# A nanobody against an Alteromonadales acyltransferase

Target, an acyltransferase from Alteromonadales (the sequence may be one domain of it): MIHYLVLVKRLLQKVFNSFLVRENCIKKNILISKGFNKSRKNTIRLVGSNIYFGKNCHVGANVTVSSFVMVASNVSFVGSDHDISNPDEVMFYSGRAEMRDIFLEDNVWIGHGAIVMDGVSVLEGSVVAAGSVVTKTFPKYSIIGGNPAKLIRSRL

Starting binder, a nanobody, with residues numbered sequentially along each chain shown: QVQLVESGGGLVQAGGSLRLSCAASGFAISRVSVHWYRQAPGKEREWVAAISKDGARTHYADSVKGRFTISRDNAKNTVYLQMNSLKPEDTAVYYCNVVLRITTLLPKEYWGQGTQVTVSA

The two are predicted to dock like this:
């Protein structure tokens, strides 16, 4: 009886998540943990399969996710920054910078508590260390870490 | 009015090439990333490729990597999909897709009508 309750709960969660992200999470093997929050201004495209999101992830940018992607808990995708290009302008009244997309390629692992800025692609086979703030794109198979994140080393 | 129109589909033998176009009207295509999808009969629509709005980044499904190239010409308000080394399994209706926030509250998905690609053995 307990096993049936767990199976039903898991199935209901996948059905709910399928509506939340507008993808078939059962067929694509997509698992989204609790506390997932997507801004209504943004679109998430889960175009691959075998995708995992840890607890309390936040989607505040437009994100496209390919296959075999692991996003740990407390990861944030962040966009819509104020324009800071004119130091004589009060930032509270400055316009917003043009919003750009985030792409997570195949075989990517994003560590716990990382922040990924809009316009960044995390390229195939790369690892983002926990707590990193990723502000630019690095080569495929990179280990990326820090705030602001830098190339730690290649996996190749 | 926002509209996407795909063209350039047709019948081609395996190993051949086609170039698809996605022409936008009612908005500047430079405002958005553009995605190509395809749908074969009896199958779910599948993602094929994407290009960022500035064209600096392109991404491809594994099934098409090395054979397909997505590009954009913002001056012509058009995105292209160059398809080389075509296989019978590439047979599908091909669609372009954008998500655009017009002055309203929420982003809206827009799809073209699709263009048929048929690859004979």
């Amino acid at each position: 009886m307990i096993h049936y309750l767990v199976l039903v709960k898991r199935l209901l969660q996948k059905v709910f998540n399928s509506f939340l992200v507008r993808e078939n999470c059962i067929k694509k093997n997509i698992l989204i943990s609790k506390g997932f929050n997507k801004s209504r201004k943004n679109t998430i495209r889960l175009v691959g399969s075998n995708i995992y999101f840890g607890k309390n992830c936040h989607v505040g940018a437009n994100v496209t996710v390919s296959s075999f992607v692991m996003v740990a808990s407390n990861v944030s995708f962040v966009g819509s920054d104020h324009d800071i290009s004119n130091p004589d302008e009060v930032m509270f009244y400055s316009g917003r910078a043009e919003m750009r997309d985030i792409f997570l390629e195949d075989n990517v692992w994003i560590g716990h508590g990382a922040i990924v800025m809009d316009g960044v692609s995390v390229l195939e086979g790369s690892v983002v260390a926990a707590g990193s703030v990723v502000t630019k794109t690095f080569p495929k198979y990179s280990i990326i870490g820090g705030n602001p994140a830098k190339l730690i080393r290649s996996r190749l | 009015q926002v509209q996407l129109v795909e063209s350039g589909g047709g019948l081609v033998q395996a190993g051949g090439s086609l170039r698809l176009s996605c022409a936008a009207s009612g908005f500047a295509i430079s405002r958005v990333s553009v995605h190509w999808y395809r749908q074969a009969p009896g199958k779910e629509r599948e993602w094929v490729a994407a290009i960022s709005k500035d064209g600096a980044r392109t991404h491809y499904a594994d099934s098409v990597k090395g054979r397909f190239t997505i590009s954009r010409d913002n001056a012509k308000n058009t995105v292209y999909l160059q398809m080389n080394s075509l296989k019978p399994e590439d047979t599908a209706v091909y669609y372009c897709n954008v998500v655009l926030r017009i002055t309203t509250l929420l982003p809206k998905e827009y799809w073209g009508q699709g263009t048929q690609v048929t690859v004979s053995a």

Every structure and every binding outcome described here was computed by a structure prediction model; none was measured.

## Outer CDR1 and CDR2, and the CDR3 tip

**Round 1** edited two binder positions at once, S30R in CDR1 and T58F in CDR2. The pair was predicted to be a weaker binder than the template, which stayed as it was. In the template, S30 had no lasting contact with the target, and T58 only grazed the target's E105. With both edits in place, the model no longer settled on a clear placement for either new side chain. Both replacements are much bulkier than the originals, which may have been hard to fit, but the round cannot say which of them did the harm.

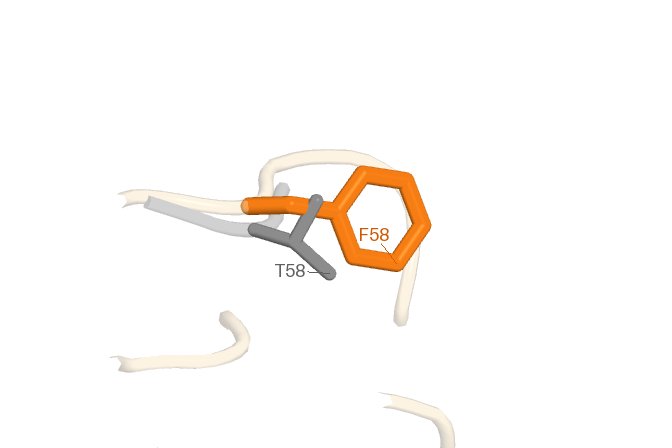
Close-up of T58F, with the old side chain in gray and the new one in orange; no target residue is close enough to be drawn. Each close-up shows one of several predicted models, with close polar atoms joined by dashes; the description keeps to bonds found in a majority of the models.

Round 2 moved to CDR3 with L105Y. By the model, this edit was about as likely to bind as the template, so it was not carried forward. The binder's L105 had made no steady contact with the target. Y105 reached a little further, lightly touching the target's R40 and K41. Such slight contacts probably add little by themselves, which would fit the flat result.

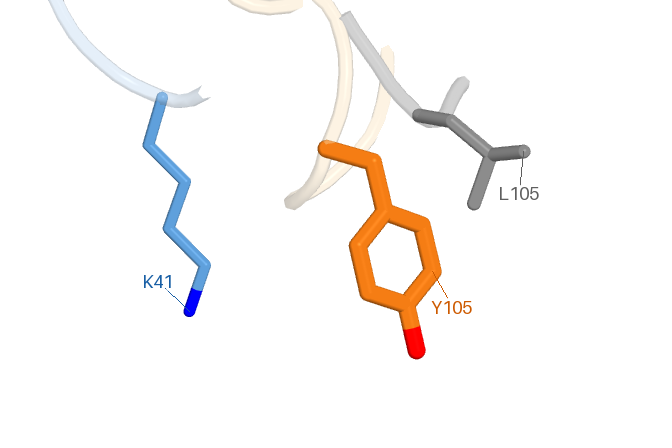
Close-up of L105Y, with the target's K41 drawn.

## The two histidines, H35 and H59

Round 3 replaced two binder histidines together, H35Y in CDR1 and H59W in CDR2. The double edit ranked lower than the template and was dropped. Both positions had been busy. H35 hydrogen-bonded to the target's R45 and lay against R45 and T64, while H59 sat against F103 and E105 and hydrogen-bonded to E105. Neither new side chain was placed with confidence. Both are larger than histidine, so crowding is a possible cause, though the blame cannot be divided between them.

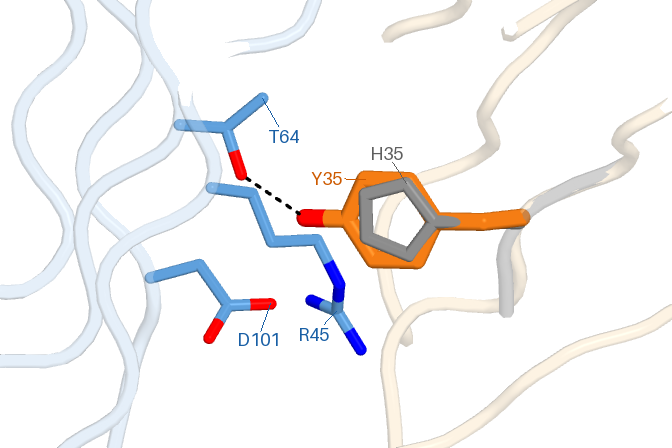
Close-up of H35Y, with the target's R45, T64 and D101 drawn.

Round 4 took the first of these positions alone, with H35Q. Predicted affinity decreased sharply, and the template was kept. Glutamine is polar and can hydrogen-bond, yet the model found no dependable position for it beside the target's R45 and T64. Polarity alone therefore does not seem to be enough here. Glutamine lacks histidine's flat aromatic ring, which may be part of what was lost.

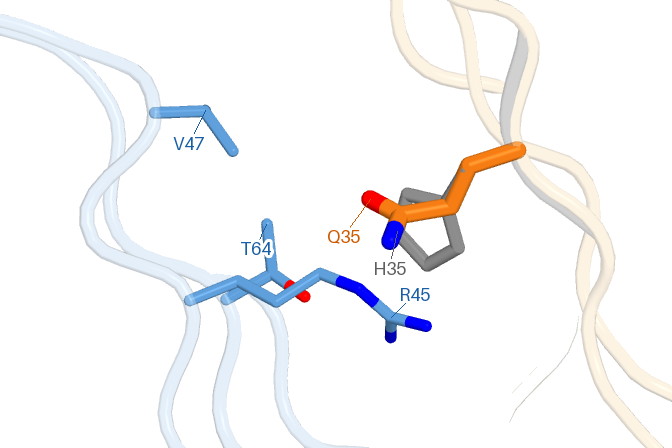
Close-up of H35Q, laid onto the earlier design's pose, with the target's R45, V47 and T64 drawn.

Round 5 tested the other histidine alone, with H59E. This edit was predicted to destabilize the complex badly, and the template again went forward unchanged. The binder's H59 had hydrogen-bonded to the target's E105 and rested against F103. Glutamate puts a negative charge next to E105, which is also negative, so repulsion is a likely reason that the arrangement was no longer predicted with confidence.

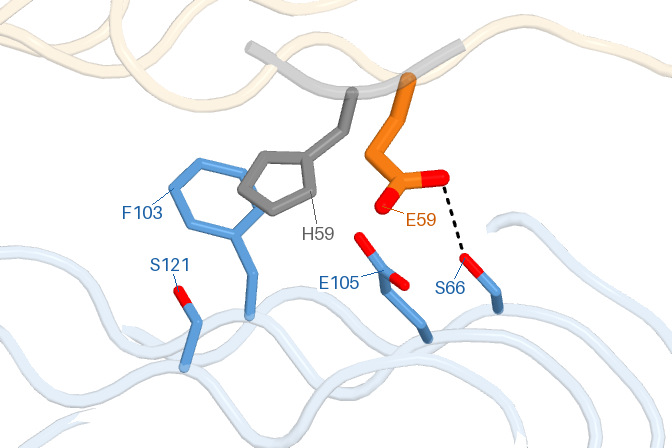
Close-up of H59E, with the target's S66, F103, E105 and S121 drawn.

## H59 and the CDR3 residue P107

Round 6 joined H59Y in CDR2 to P107F in CDR3. The combination was expected to be a far weaker binder, and neither edit was kept. Before the change, H59 held its contacts with the target's F103 and E105, and P107 lay against the target's K41. Afterwards the model was unsure of both positions. The two edits sit in different loops and arrived together, so the size of the drop cannot be assigned to either.

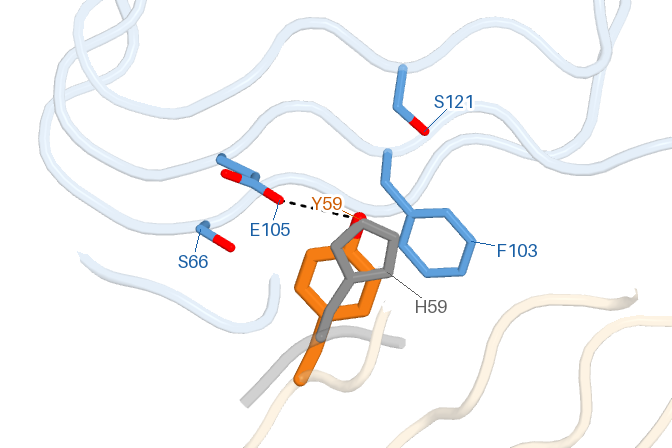
Close-up of H59Y, with the target's S66, F103, E105 and S121 drawn.

Round 7 changed only the CDR3 position, with P107R. It ranked far lower than the template, which stayed in place. The uncharged proline had been resting against the target's K41, with R40 next to it in the chain. Arginine brings a positive charge to a positively charged patch, and repulsion probably contributed to the loss of a clear pose.

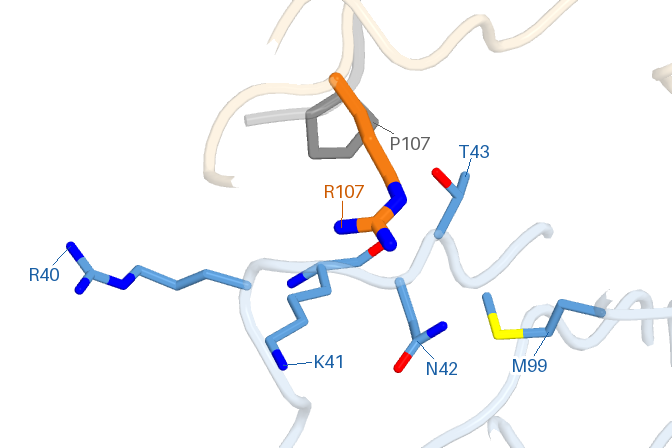
Close-up of P107R, laid onto the earlier design's pose, with the target's R40, K41, N42, T43 and M99 drawn.

## N97 at the base of CDR3, and S30 again

Round 8 made the edit N97D in CDR3. The model considered it less likely to bind, and the template did not change. The binder's N97 had hydrogen-bonded to the target's R45. Aspartate is similar in size and carries a negative charge, which might have been expected to suit an arginine. Instead, the contact was no longer predicted with confidence, and the listed contacts do not explain why.

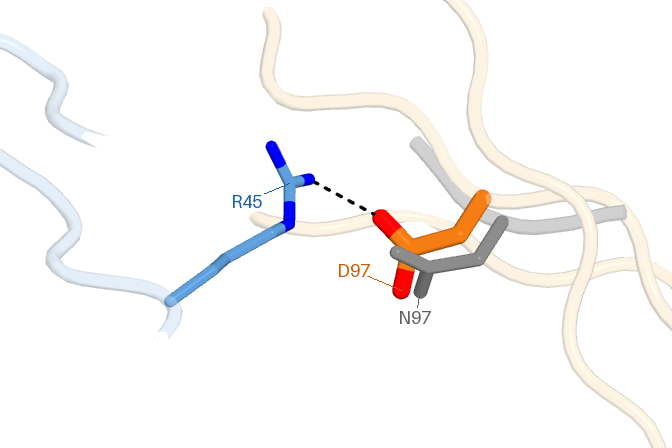
Close-up of N97D, with the target's R45 drawn.

Round 9 returned to CDR1 with S30V. Predicted affinity was essentially unchanged, and the edit was not adopted. Neither the serine nor the valine made a steady contact with the target. Elsewhere, the side chain of the binder's R101 gained a hydrogen bond to the backbone of the target's K41, without a visible benefit in the ranking. A position that does not touch the target would be expected to tolerate a modest change like this one.

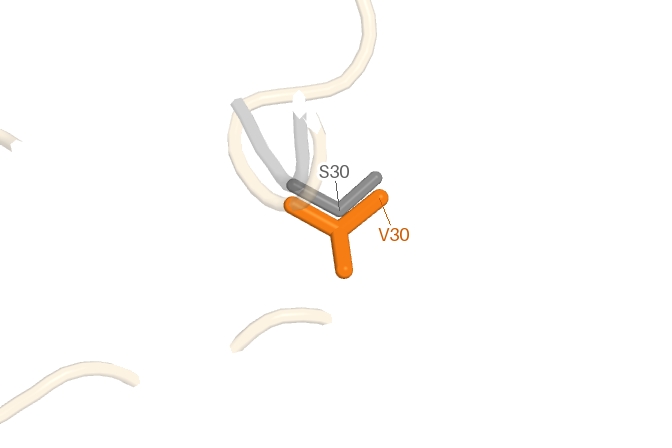
Close-up of S30V; no target residue is close enough to be drawn.

## CDR2 position 50 and the turn of CDR3

Round 10 paired A50R in CDR2 with P107F in CDR3. Together they were predicted to destabilize the complex strongly, and the template was retained. The small A50 had just touched the target's F103, and P107 had its contact with the target's K41. Neither replacement was given a reliable position. Both are far larger than what they replaced, so lack of room is a plausible reason, but the round does not separate their effects.

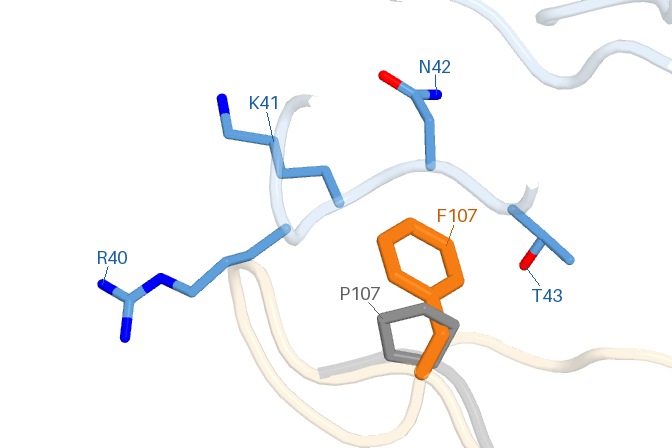
Close-up of P107F, laid onto the earlier design's pose, with the target's R40, K41, N42 and T43 drawn.

Round 11 made the single edit P107G. This version was expected to be a stronger binder, and it became the new template. The proline's contact with the target's K41 gave way to a hydrogen bond between the backbones of the binder's G107 and the target's R40. The binder's R101 also came to lie against the target's R96, even though the two carry like charges. Glycine has no side chain, which may let the loop sit closer to the target.

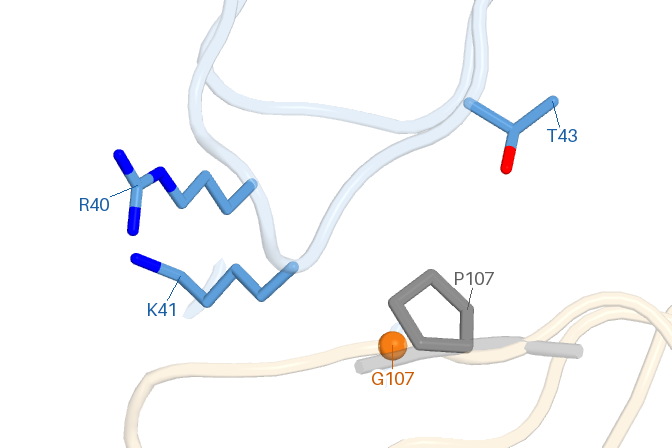
Close-up of P107G, with the target's R40, K41 and T43 drawn.

Round 12 added two neighboring CDR3 edits to that template, T104P and L105Y. The pair ranked higher, and both edits were carried forward. P104 kept the light touch on the target's K41 that T104 had made and added one on R96. L105 had shared a backbone-to-backbone hydrogen bond with K41; Y105 instead lightly touched R40, K41 and R96. These changes are small and do not clearly account for the gain. L105Y had made no real difference in the earlier template, but T104P was never tried alone, so the credit stays with the pair.

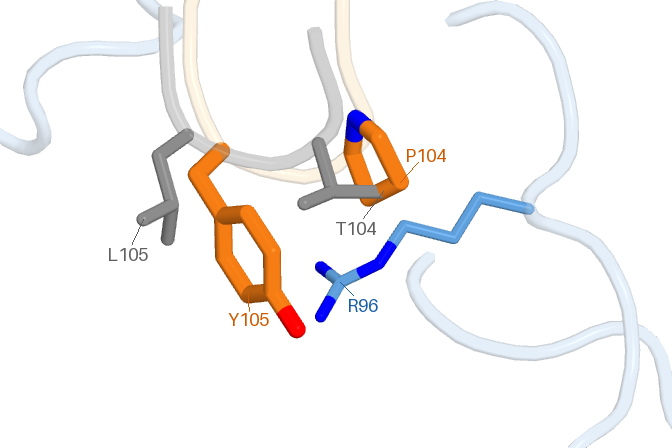
Close-up of T104P and L105Y, with the target's R96 drawn.

## Side chains at CDR3 position 107

Round 13 tried G107N in the updated template. It was predicted to bind less well, so G107 stayed. The backbone hydrogen bond to the target's R40 was replaced by one from the asparagine side chain to the backbone of K41. N107 also lay against the target's K41 and M99, and the binder's V99 gained contact with M99. The new contacts evidently did not make up for the change, perhaps because even a medium-sized side chain is too much here.

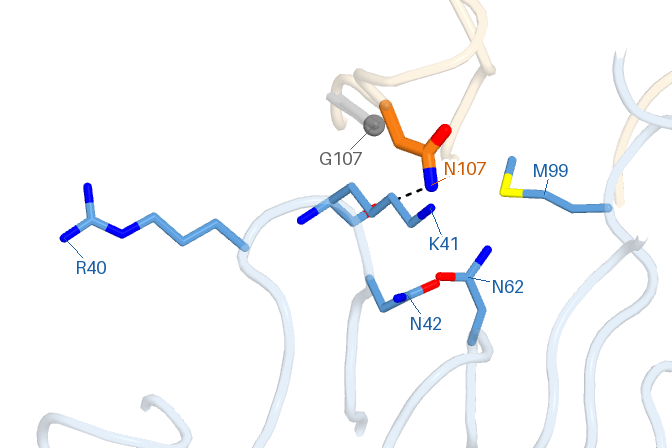
Close-up of G107N, with the target's R40, K41, N42, N62 and M99 drawn.

Round 14 put a greasy side chain at the same place, with G107L. Predicted affinity fell much further, and the template was again left alone. L107 pressed against the target's K41, N42 and M99, but the backbone hydrogen bond to R40 was gone. More contact did not mean a better ranking. The result fits the idea that this spot favors very little bulk, and leucine also offers nothing polar to a largely polar patch.

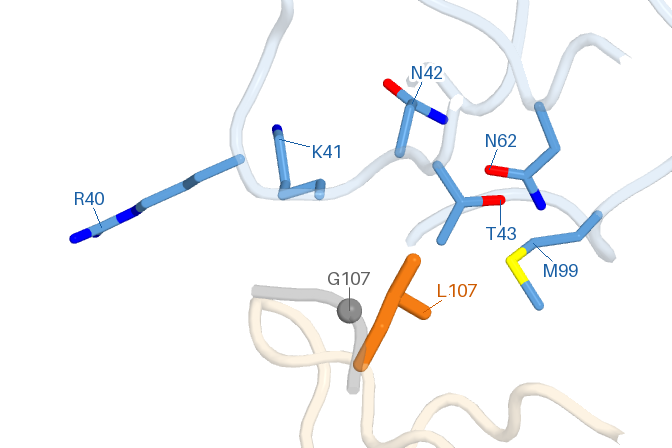
Close-up of G107L, with the target's R40, K41, N42, T43, N62 and M99 drawn.

## CDR2 position 53, facing R100

Round 15 reversed a charge in CDR2, with K53E. The edited binder was predicted to be much stronger, and it replaced the template. Both the old lysine and the new glutamate lay against the target's R100. Lysine shares that residue's positive charge, whereas glutamate is its opposite, so attraction in place of repulsion is a likely reason for the gain. Nearby, the binder's W47 gained contact with the target's T64. The binder's R57 gave up T137, settled against F103 and formed a side-chain hydrogen bond to the backbone of D101.

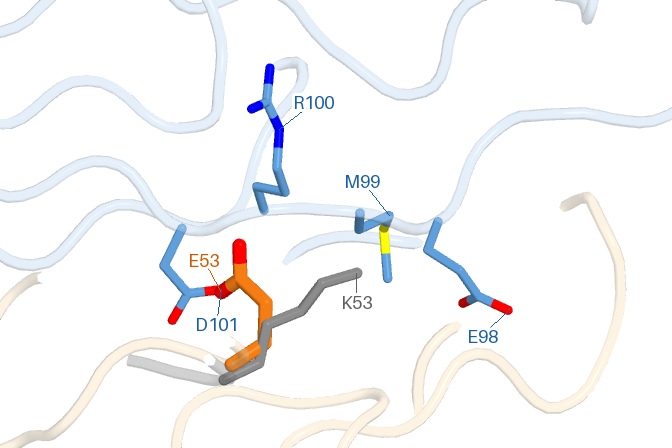
Close-up of K53E, with the target's E98, M99, R100 and D101 drawn.

## The final design

The best design overall is the one from round 15. It carries K53E, T104P, L105Y and P107G, and is predicted to bind far better than the starting nanobody: QVQLVESGGGLVQAGGSLRLSCAASGFAISRVSVHWYRQAPGKEREWVAAISEDGARTHYADSVKGRFTISRDNAKNTVYLQMNSLKPEDTAVYYCNVVLRITPYLGKEYWGQGTQVTVSA

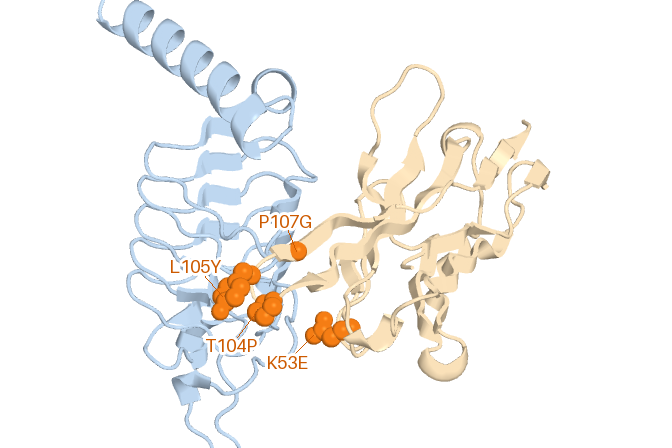
The whole final complex, with the target in pale blue, the binder in pale orange and the side chains that differ from the start shown as orange spheres.

## What this target wants from a binder

The predictions favor a polar, aromatic center. The binder's H35 meets the target's R45, T64 and F103, while H59 meets F103, E105 and S121. No replacement tried at either position helped. Glutamine at 35 and glutamate at 59 each failed badly alone in the model, while the larger aromatics were tested only alongside other edits. N97, bonded to R45, is also best left as asparagine on present evidence.

Charge should be matched to the target's surface. A negative side chain at binder position 53 suits R100, and in the final model the binder's R31 and E44 pair with the target's E98 and K27. The predictions speak against a negative charge at 59, beside E105, and a positive one at 107, beside R40 and K41.

At position 107, glycine is favored. Proline ranked below it, asparagine and leucine lowered the ranking when they replaced it, and arginine was poor even against proline. Phenylalanine appeared only in losing pairs. Next to it, P104 and Y105 are worth keeping together, since their separate contributions in this setting are unknown. S30 seems to matter little, as valine there changed almost nothing.